The target is a pseudouridine synthase from Clostridiaceae, a member of the enzyme family that converts uridine in RNA to pseudouridine. The site is formed mainly by helices, with neighbouring strands and loops, and combines hydrophobic and charged side chains. The binder is a 65-residue minibinder with two helices. All structures and binding effects described here come from computation, not experiment.

Target sequence, possibly one domain of the enzyme: MKMTINYLITEAFDSKTIGQFLSDQGYSQSLIRRLRNTENEITAGGRTVYTTYRPAKGEVLTITFPDEKDSENIVPTEMPIDILFEDEHLLVINKAAGVPIHPSQGNFDNTLANGLAWYFQNKQEAFTFRAINWLDRDTTGLLIIAKNPLSACILSDMVKSMKFTDGILLWSRVNFQRRESLTHP

Starting binder: MFPFDLDFDDEDEMKKKLKEALKRLKKLIKKIKKKGFKIDAAEKTEFSKLLVVIIQLEFYIQLSA

Predicted complex (target, then binder):
Amino acid sequence: MKMTINYLITEAFDSKTIGQFLSDQGYSQSLIRRLRNTENEITAGGRTVYTTYRPAKGEVLTITFPDEKDSENIVPTEMPIDILFEDEHLLVINKAAGVPIHPSQGNFDNTLANGLAWYFQNKQEAFTFRAINWLDRDTTGLLIIAKNPLSACILSDMVKSMKFTDGILLWSRVNFQRRESLTHP
Amino acid sequence: MFPFDLDFDDEDEMKKKLKEALKRLKKLIKKIKKKGFKIDAAEKTEFSKLLVVIIQLEFYIQLSA
């Protein structure tokens, strides 16, 4: 089932293009381009419109996103995942030490992406893996996962602006102190 | 306990709660640094929940703009 968002055009946005409106709502230029290149993903009054269209006050702009699809070559593999928060837009987890975020050379099915693929498969939800921040495999800490392209844009911009970087870094230090007492080579 | 009941339908309420959450985060960071990064389980829980609340509020404020 496709995700849709409806926007009622108000007086405050008069004289702006749809492209400008979407940028103001947090859409990245690459996301706007993708939506523009797919039939019926940007509509006003049920008709496909270009990003250069200037909607009138009272029009309803509808954005339709493509269905989510499972990430290619990520084998669903059951693992414990410490989920701190989840809704329809984002997932916040406490990543365990020793777990790589995404498959790479030598790490085929032991990563967080594999575990999330298993998690969403069991919920019968298609899921595209979109990690917003990055943590080394040996680091415990907060990881933010976007569940759709719009939330990925918004969350990525939040992290880039560094609004809560100190909090995330401190969380890693607090968990790193505990991990040292549990190491067994 | 989480510090807030979150209601994502009121942007002004969300901005107010974000200010409060950021203020609490700053205080907690100072406390943690003063203790040499050794805090108890309740403090770790409060810290993680506060970070999650801030992430939620920032995200939904932007989504609603």
């Amino acid at each position: 089932m496709k995700m849709t968002i409806n926007y009622l055009i108000t007086e405050a946005f008069d004289s702006k293009t749809i492209g400008q409106f979407l940028s103001d709502q947090g859409y990245s230029q690459s996301l706007i381009r993708r939506l523009r290149n797919t039939e019926n993903e940007i509509t006003a009054g049920g008709r496909t419109v270009y990003t250069t269209y200037r909607p009138a006050k009272g029009e309803v702009l509808t954005i339709t996103f493509p269905d989510e699809k499972d990430s290619e070559n990520i084998v669903p593999t059951e693992m414990p995942i410490d989920i701190l928060f989840e809704d329809e837009h984002l997932l916040v987890i406490n990543k365990a030490a020793g777990v790589p975020i995404h498959p790479s050379q030598g790490n085929f099915d032991n990563t967080l992406a594999n575990g999330l693929a298993w998690y969403f498969q069991n919920k019968q939800e298609a899921f595209t893996f979109r990690a917003i921040n990055w943590l080394d495999r040996d680091t415990t800490g907060l990881l933010i996962i976007a569940k759709n392209p719009l939330s990925a844009c918004i969350l990525s911009d939040m992290v880039k602006s560094m609004k809560f970087t100190d909090g995330i870094l401190l969380w890693s230090r607090v968990n790193f102190q505990r991990r040292e007492s549990l190491t067994h080579p | 306990m989480f510090p807030f009941d979150l209601d994502f339908d009121d942007e002004d309420e969300m901005k107010k709660k974000l200010k409060e959450a950021l203020k609490r985060l700053k205080k907690l960071i100072k406390k943690i640094k003063k203790k040499g990064f050794k805090i108890d389980a309740a403090e770790k829980t409060e810290f993680s929940k506060l970070l999650v609340v801030i992430i939620q509020l920032e995200f939904y404020i932007q989504l609603s703009a």

Each mutant is built on the best design so far, called the reference, and compared with it.

## Mutant 1

With K26D, F37Y and A65Q, computed binding goes up, and this mutant becomes the reference. In the binder's loop, Phe37 lies against target Leu170 and Arg173, whereas Tyr37 meets Leu170 and Gln177. Tyrosine keeps the ring and adds a hydroxyl, which may suit this partly polar patch. Binder position 26 has no lasting contact as either residue, and position 65 retains its backbone hydrogen bond to target Gln25. The three contributions cannot be separated.

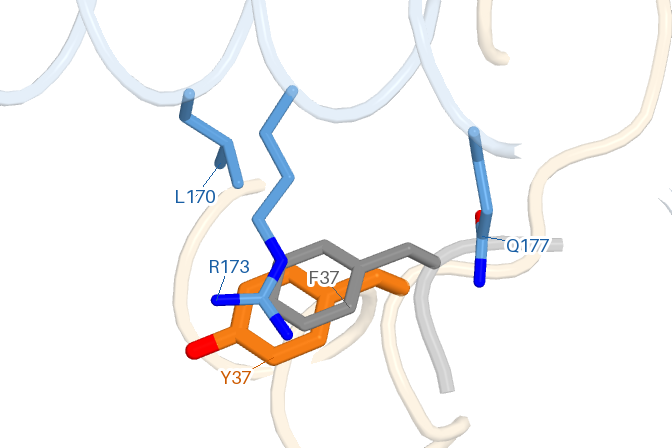
F37Y beside target Leu170, Arg173 and Gln177, with the old side chain in gray, the new in orange and the target in blue. These views use one predicted model apiece and draw its polar contacts as dashes; the text follows the consensus of the predictions, so the two can differ.

## Mutant 2

Computed binding goes down with L22W, D26W and G36Q. In the binder's first helix, Trp22 keeps the leucine's contact with target Lys163 and also reaches Phe164. Trp26 finds no stable partner, and loop position 36 still only grazes target Gln177. The contacts do not explain the decline.

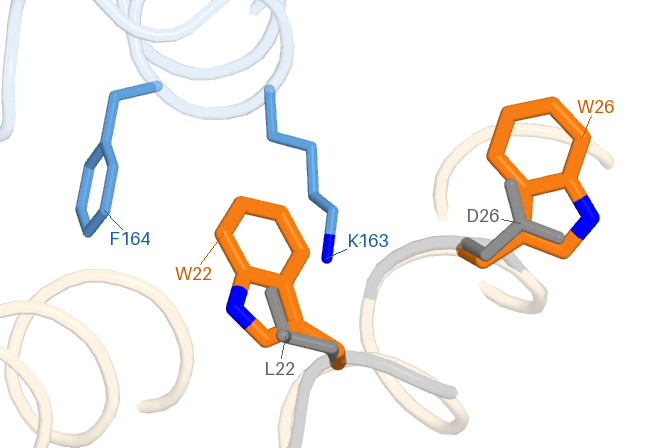
L22W and D26W with target Lys163 and Phe164.

## Mutant 3

A41D and Q56R, both in the binder's second helix, raise computed binding and are carried forward. Arg56 rests on target Phe85 as the glutamine does, and position 41 stays clear of the target. Arginine can interact favorably with an aromatic ring, but the unchanged contacts leave the cause open.

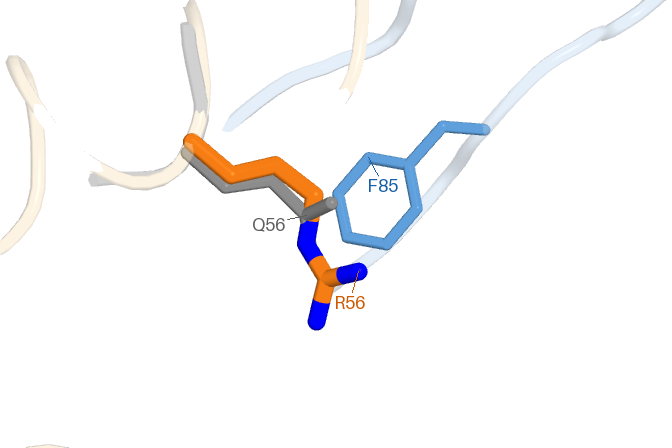
Q56R beside target Phe85.

## Mutant 4

The combination F4W, L25F and E58L lowers computed binding. Binder Leu58 keeps the glutamate's contact with target Met158 but trades Met162 for Phe164. Binder Phe25 newly reaches target Gly167, while position 4 remains out of contact. Elsewhere, binder Asp41 gains a salt bridge to target Arg178, but binder Phe47 and Ile55 lose target Val174 and Val92, respectively. The new contacts apparently fail to offset the disturbed packing.

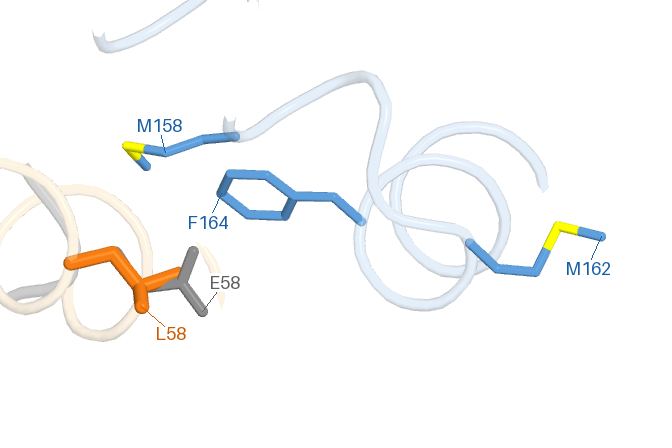
E58L with target Met158, Met162 and Phe164.

## Mutant 5

When Y37F, K38E and F47L are combined, computed binding goes down sharply, and no reliable complex is predicted. In the reference, Phe47 of the second helix covers target Gly167, Leu170, Trp171 and Val174, a surface that the smaller leucine may not fill. Y37F merely restores the starting residue, and binder Lys38 has no persistent contact to lose, so suspicion falls on F47L.

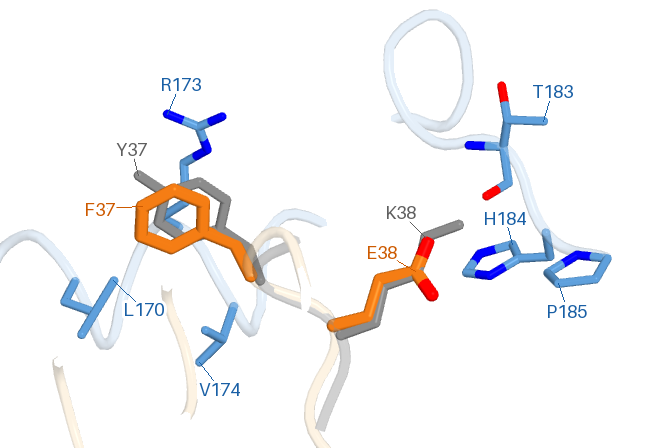
Y37F and K38E laid onto the reference pose, with target residues including Leu170, Arg173 and Val174.

## Mutant 6

I39V with L63K produces a large fall in computed binding. Binder Val39 still touches target Val174, and binder Lys63 still touches target His89. However, binder Phe47 loses Val174, and binder Gln62 loses its hydrogen bond to the backbone of target Gln25. A shorter loop side chain or a new charge in the second helix may shift the binder, though these small changes hardly explain so large an effect.

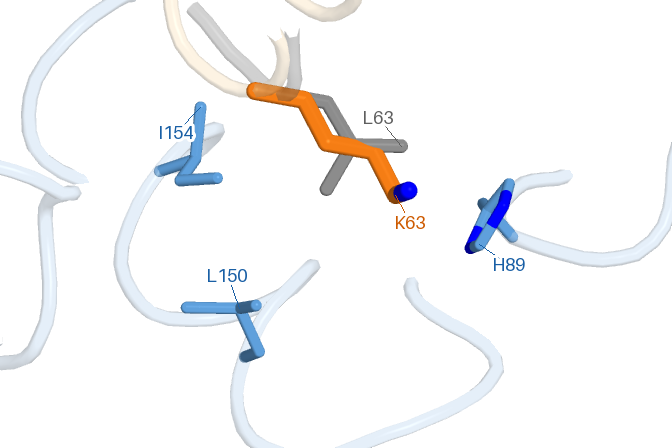
L63K with target His89, Leu150 and Ile154.

## Mutant 7

Computed binding drops steeply with F47Y, F59W and L63D, leaving the binder's placement uncertain. In the reference, binder Phe59 sits among target His89, Leu90, Ser151, Ile154 and Leu155, where tryptophan may be too bulky. The mutant also adds a hydroxyl to the binder's ring at 47 and replaces a leucine against target His89 with a charge. Any of these could contribute.

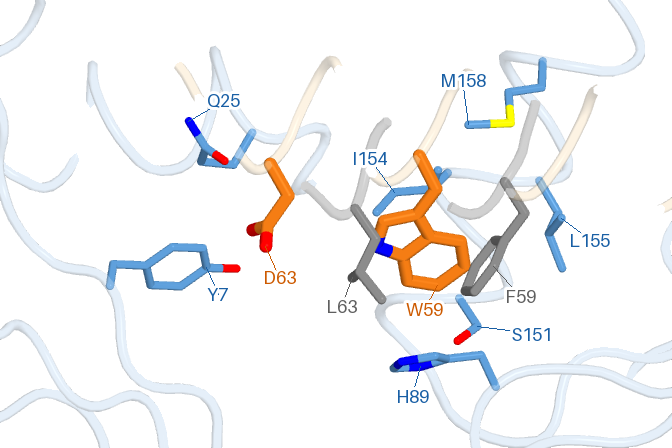
F59W and L63D with target residues including His89, Ser151, Ile154 and Leu155.

## Mutant 8

For Y37F, K44R and F47L, computed binding goes far down, with no dependable pose. Lys44 of the binder's second helix lies against target Trp171 in the reference, and arginine preserves its charge and long chain. Y37F and F47L are shared with mutant 5, making them the likelier source.

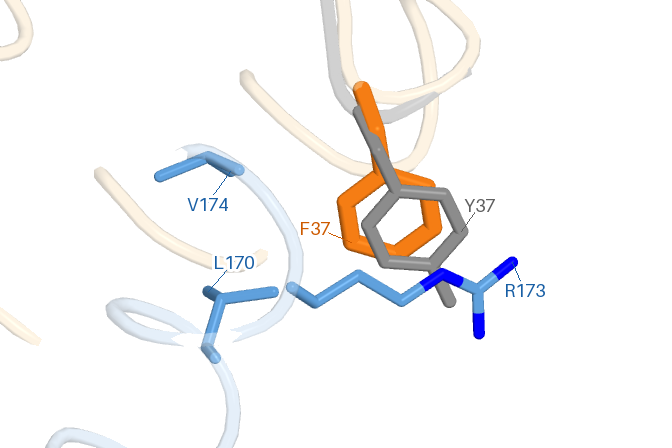
Y37F laid onto the reference pose, with target Leu170, Arg173 and Val174.

## Mutant 9

Pairing I29M with F47L sends computed binding down heavily, and the complex cannot be modelled with confidence. Ile29 in the binder's first helix shares target Leu170 with binder Phe47, so both mutations affect one patch. Tyr37 is intact here, leaving F47L as the only mutation common to mutants 5, 8 and 9. The ring probably matters, although F47L is not tested alone.

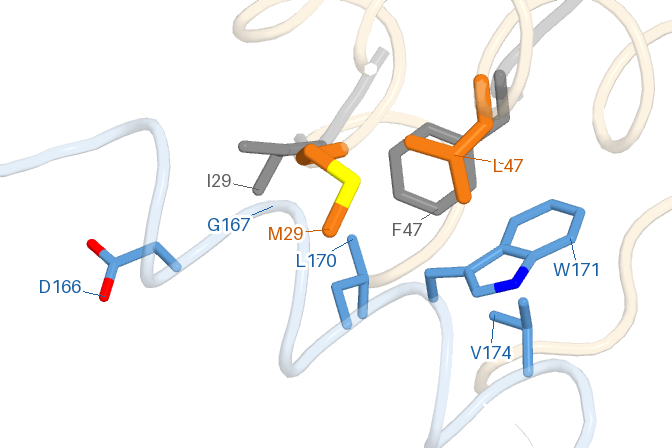
F47L and I29M laid onto the reference pose, with target Asp166, Gly167, Leu170, Trp171 and Val174.

## Mutant 10

F4N, I55E and F59T bring computed binding far below the reference and yield no trustworthy pose. Binder Ile55 normally nestles among target Val92, Ile144, Met158 and Phe164, where burying a glutamate would be costly. One helical turn away, threonine would leave much of the space of binder Phe59 empty. Binder Phe4 lies outside the interface.

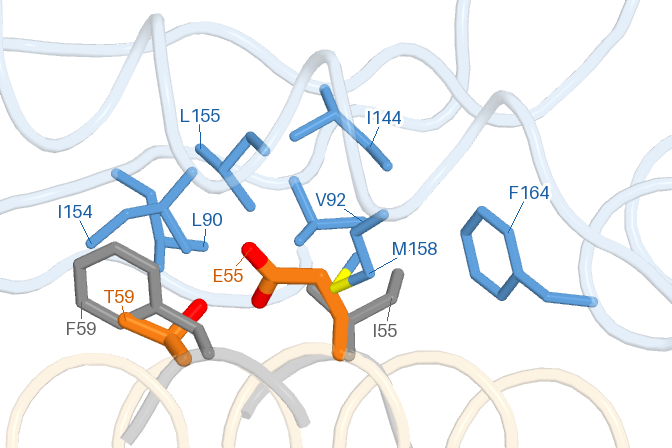
I55E and F59T laid onto the reference pose, with target residues including Leu90, Val92, Ile144 and Phe164.

## Mutant 11

A large decrease in computed binding follows Y60K, Q62L and Q65E. Binder Tyr60 hydrogen-bonds to target Asp87 and leans on His89; Lys60 does neither, despite a charge complementary to the aspartate. Binder Leu62 keeps target Ile154 but cannot make the glutamine's hydrogen bond to the backbone of target Gln25. Binder position 65 only brushes Gln25 as either residue. The lost hydrogen bonds plausibly outweigh a new contact between binder Ile55 and target Leu90.

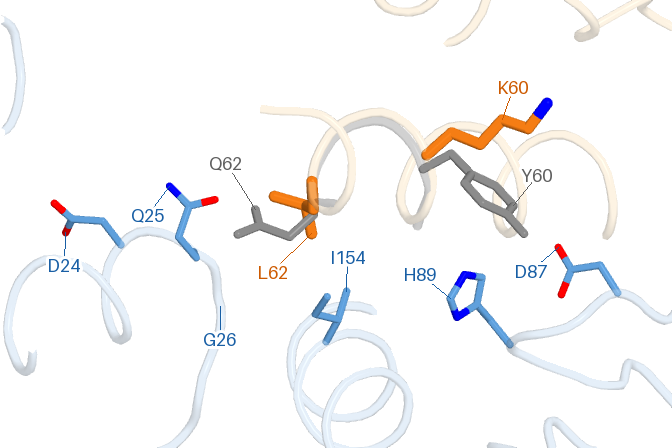
Q62L and Y60K with target residues including Gln25, Asp87, His89 and Ile154.

## Mutant 12

With Y37Q, E58F and Q62L, computed binding goes down markedly. Each new binder residue keeps only part of its predecessor's role: Gln37 holds target Leu170 but loses Arg173, Phe58 holds Met158 but loses Met162, and Leu62 holds Ile154 but loses the hydrogen bond to Gln25. Binder Phe47 also parts from target Val174. New hydrogen bonds from the backbone of binder Ile39 to target Arg178, and from binder Lys44 to target Asn175, seem insufficient to compensate.

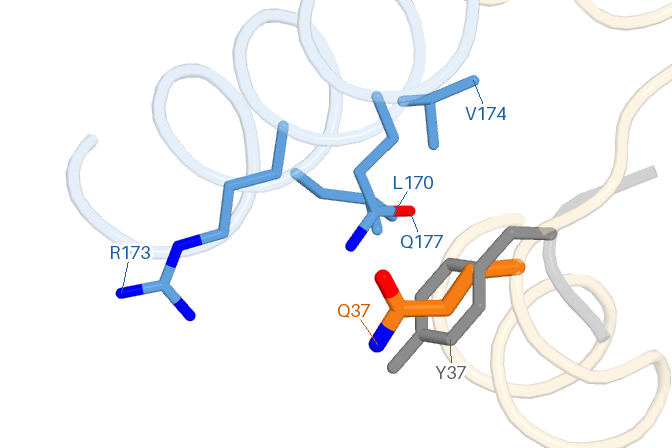
Y37Q with target Leu170, Arg173, Val174 and Gln177.

## Mutant 13

L22E, I29M and L51I together take computed binding up, giving a new reference. Binder Glu22 lies against target Lys163, where the charges are complementary; Leu22 has no firm contact in the preceding reference. Flexible Met29 extends the isoleucine's contact with target Leu170 to Asp166 and Gly167. In the second helix, Ile51 keeps target Leu142 and Gly167 but gives up Trp171.

Binder Phe59 gains target Met158, while binder Phe47 loses Val174 and binder Ile55 loses Val92 and Met158. Closer engagement of the first helix may account for the gain, though no mutation is isolated. The tolerance of Met29 here further implicates F47L in mutant 9.

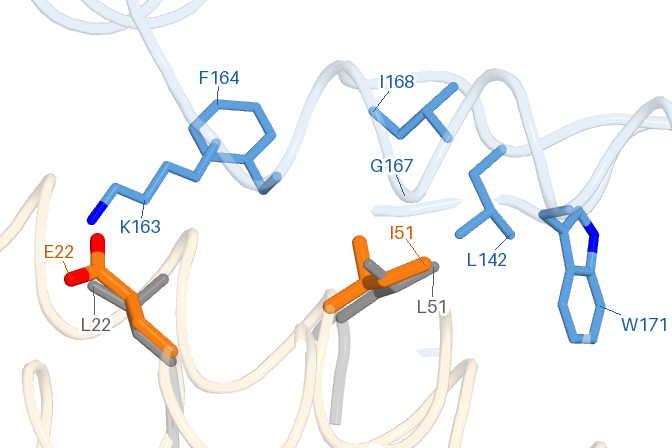
L51I and L22E with target residues including Leu142, Lys163, Gly167 and Trp171.

## Mutant 14

Introducing R24E, K33R and E58Q lowers computed binding. In the binder's first helix, position 24 stays away from the target, and position 33 loses a marginal contact with target Leu170. Binder Gln58 keeps target Met158 but loses Met162, as leucine and phenylalanine do. Binder Tyr37 gains target Val174, while binder Val52 and Ile54 lose Leu84 and Phe164, respectively. Glutamine nearly matches glutamate in shape, so the charge at 58 may matter, particularly as Glu58 forms a salt bridge with target Lys163 in the starting design.

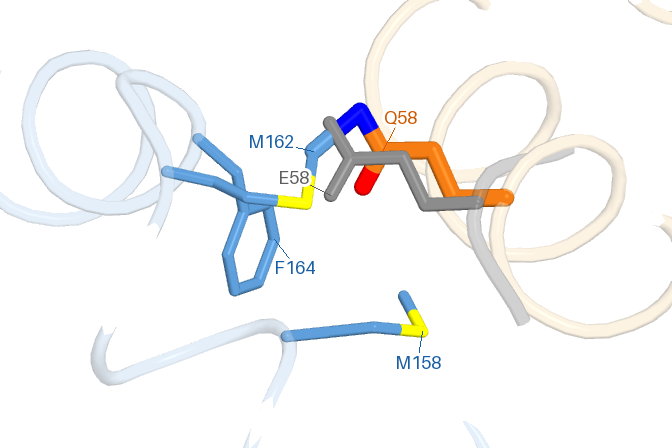
E58Q with target Met158, Met162 and Phe164.

## Mutant 15

Computed binding plunges with M29W, I51W and F59S, and no convincing pose emerges. Binder Met29 and Ile51 both approach target Gly167, whose lack of a side chain allows close packing between helices. Two tryptophans could crowd this junction, while serine would largely vacate the pocket of binder Phe59.

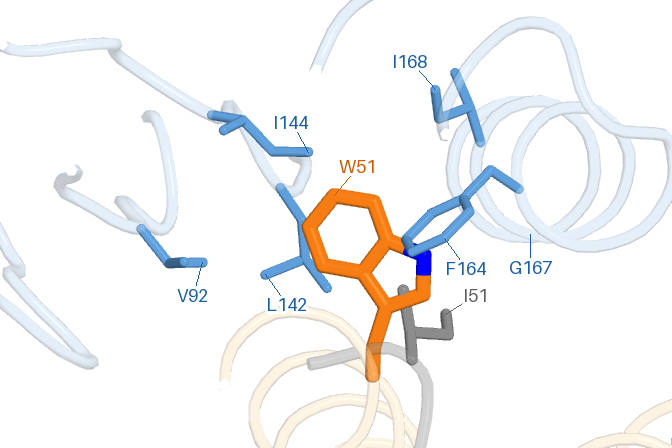
I51W with target residues including Leu142, Phe164, Gly167 and Ile168.

## Mutant 16

L25M, F47Y and Q65M move computed binding down. Binder Tyr47 stays against target Trp171 and hydrogen-bonds to the backbones of Gly167 and Trp171, but loses the phenylalanine's packing with Gly167 and Leu170. Binder Met29 loses target Asp166 and Gly167, and binder Ile32 loses Leu170, suggesting that the hydroxyl is accommodated at the first helix's expense.

Binder Met25 drops the leucine's faint contacts with target Lys163 and Phe164, Met65 keeps the backbone hydrogen bond to target Gln25, and Glu58 regains its salt bridge to Lys163. Because a pose survives, F47Y alone is unlikely to explain mutant 7.

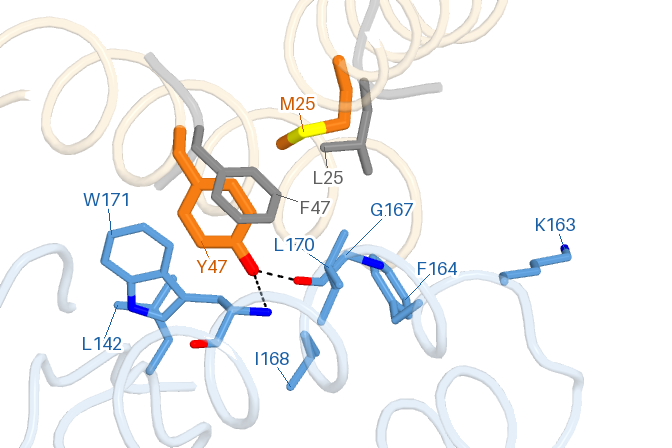
F47Y and L25M with target residues including Lys163, Gly167, Leu170 and Trp171.

## Mutant 17

With Y37V, V52L and F59A, computed binding goes down by a wide margin. Binder Ala59 scarcely reaches target Leu90 and abandons the rest of the pocket. Binder Val37 loses the tyrosine's packing with target Leu170 and Arg173, and its hydrogen bond to the latter. Binder Leu52 retains target Val92 but loses Leu84 and Phe85. Binder residues 39, 44 and 58 also shed contacts, and gains at 55 and 63 apparently cannot replace the two rings.

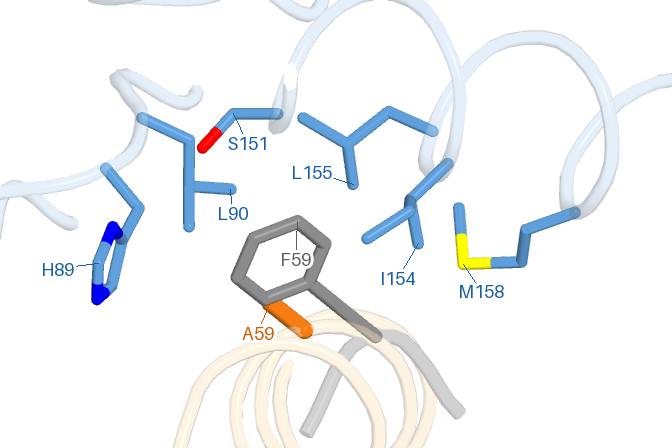
F59A with target His89, Leu90, Ser151, Ile154, Leu155 and Met158.

## What the predictions favor

The best design is mutant 13, which carries L22E, K26D, I29M, F37Y, A41D, L51I, Q56R and A65Q. Its computed binding is far above that of the start, and its interface is predicted with confidence.

Final binder: MFPFDLDFDDEDEMKKKLKEAEKRLDKLMKKIKKKGYKIDDAEKTEFSKLIVVIIRLEFYIQLSQ

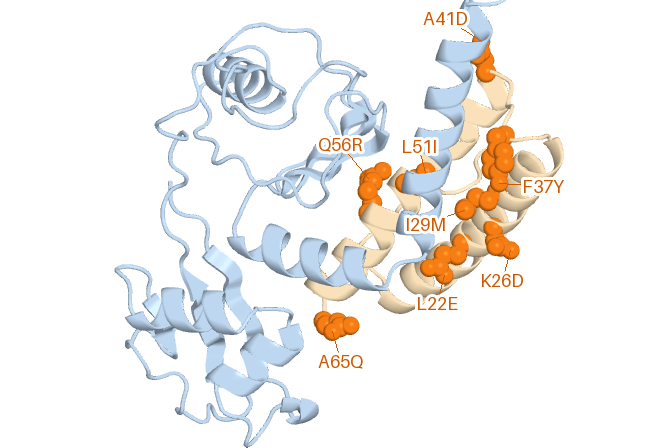
The final complex, with the target in pale blue, the binder in pale orange and side chains differing from the start as orange spheres.

Because mutations always come in groups, preferences at individual positions remain inferences. The predictions favor a hydrophobic face on the binder's second helix, anchored by Phe47 against target Gly167, Leu170 and Trp171, and by Phe59 in the pocket around Leu90, Ile154 and Leu155. Every mutant replacing either ring has lower computed binding. Between them, moderately sized aliphatic residues at binder positions 51, 52 and 55 suit target Leu142, Val92 and Ile144.

Around this core, the favored binder residues combine packing with polarity: Tyr37 at target Arg173, Glu58 beside Met158 and Met162, Tyr60 at Asp87 and Gln62 at the backbone of Gln25. Binder Glu22, Met29 and Arg56 accompany predicted gains, facing target Lys163, Leu170 and Phe85, respectively. The predictions argue against resizing the phenylalanine anchors, crowding target Gly167 with tryptophan, placing charges at binder positions 55 or 63, and exchanging the polar residues at 58 and 62 for hydrophobic ones.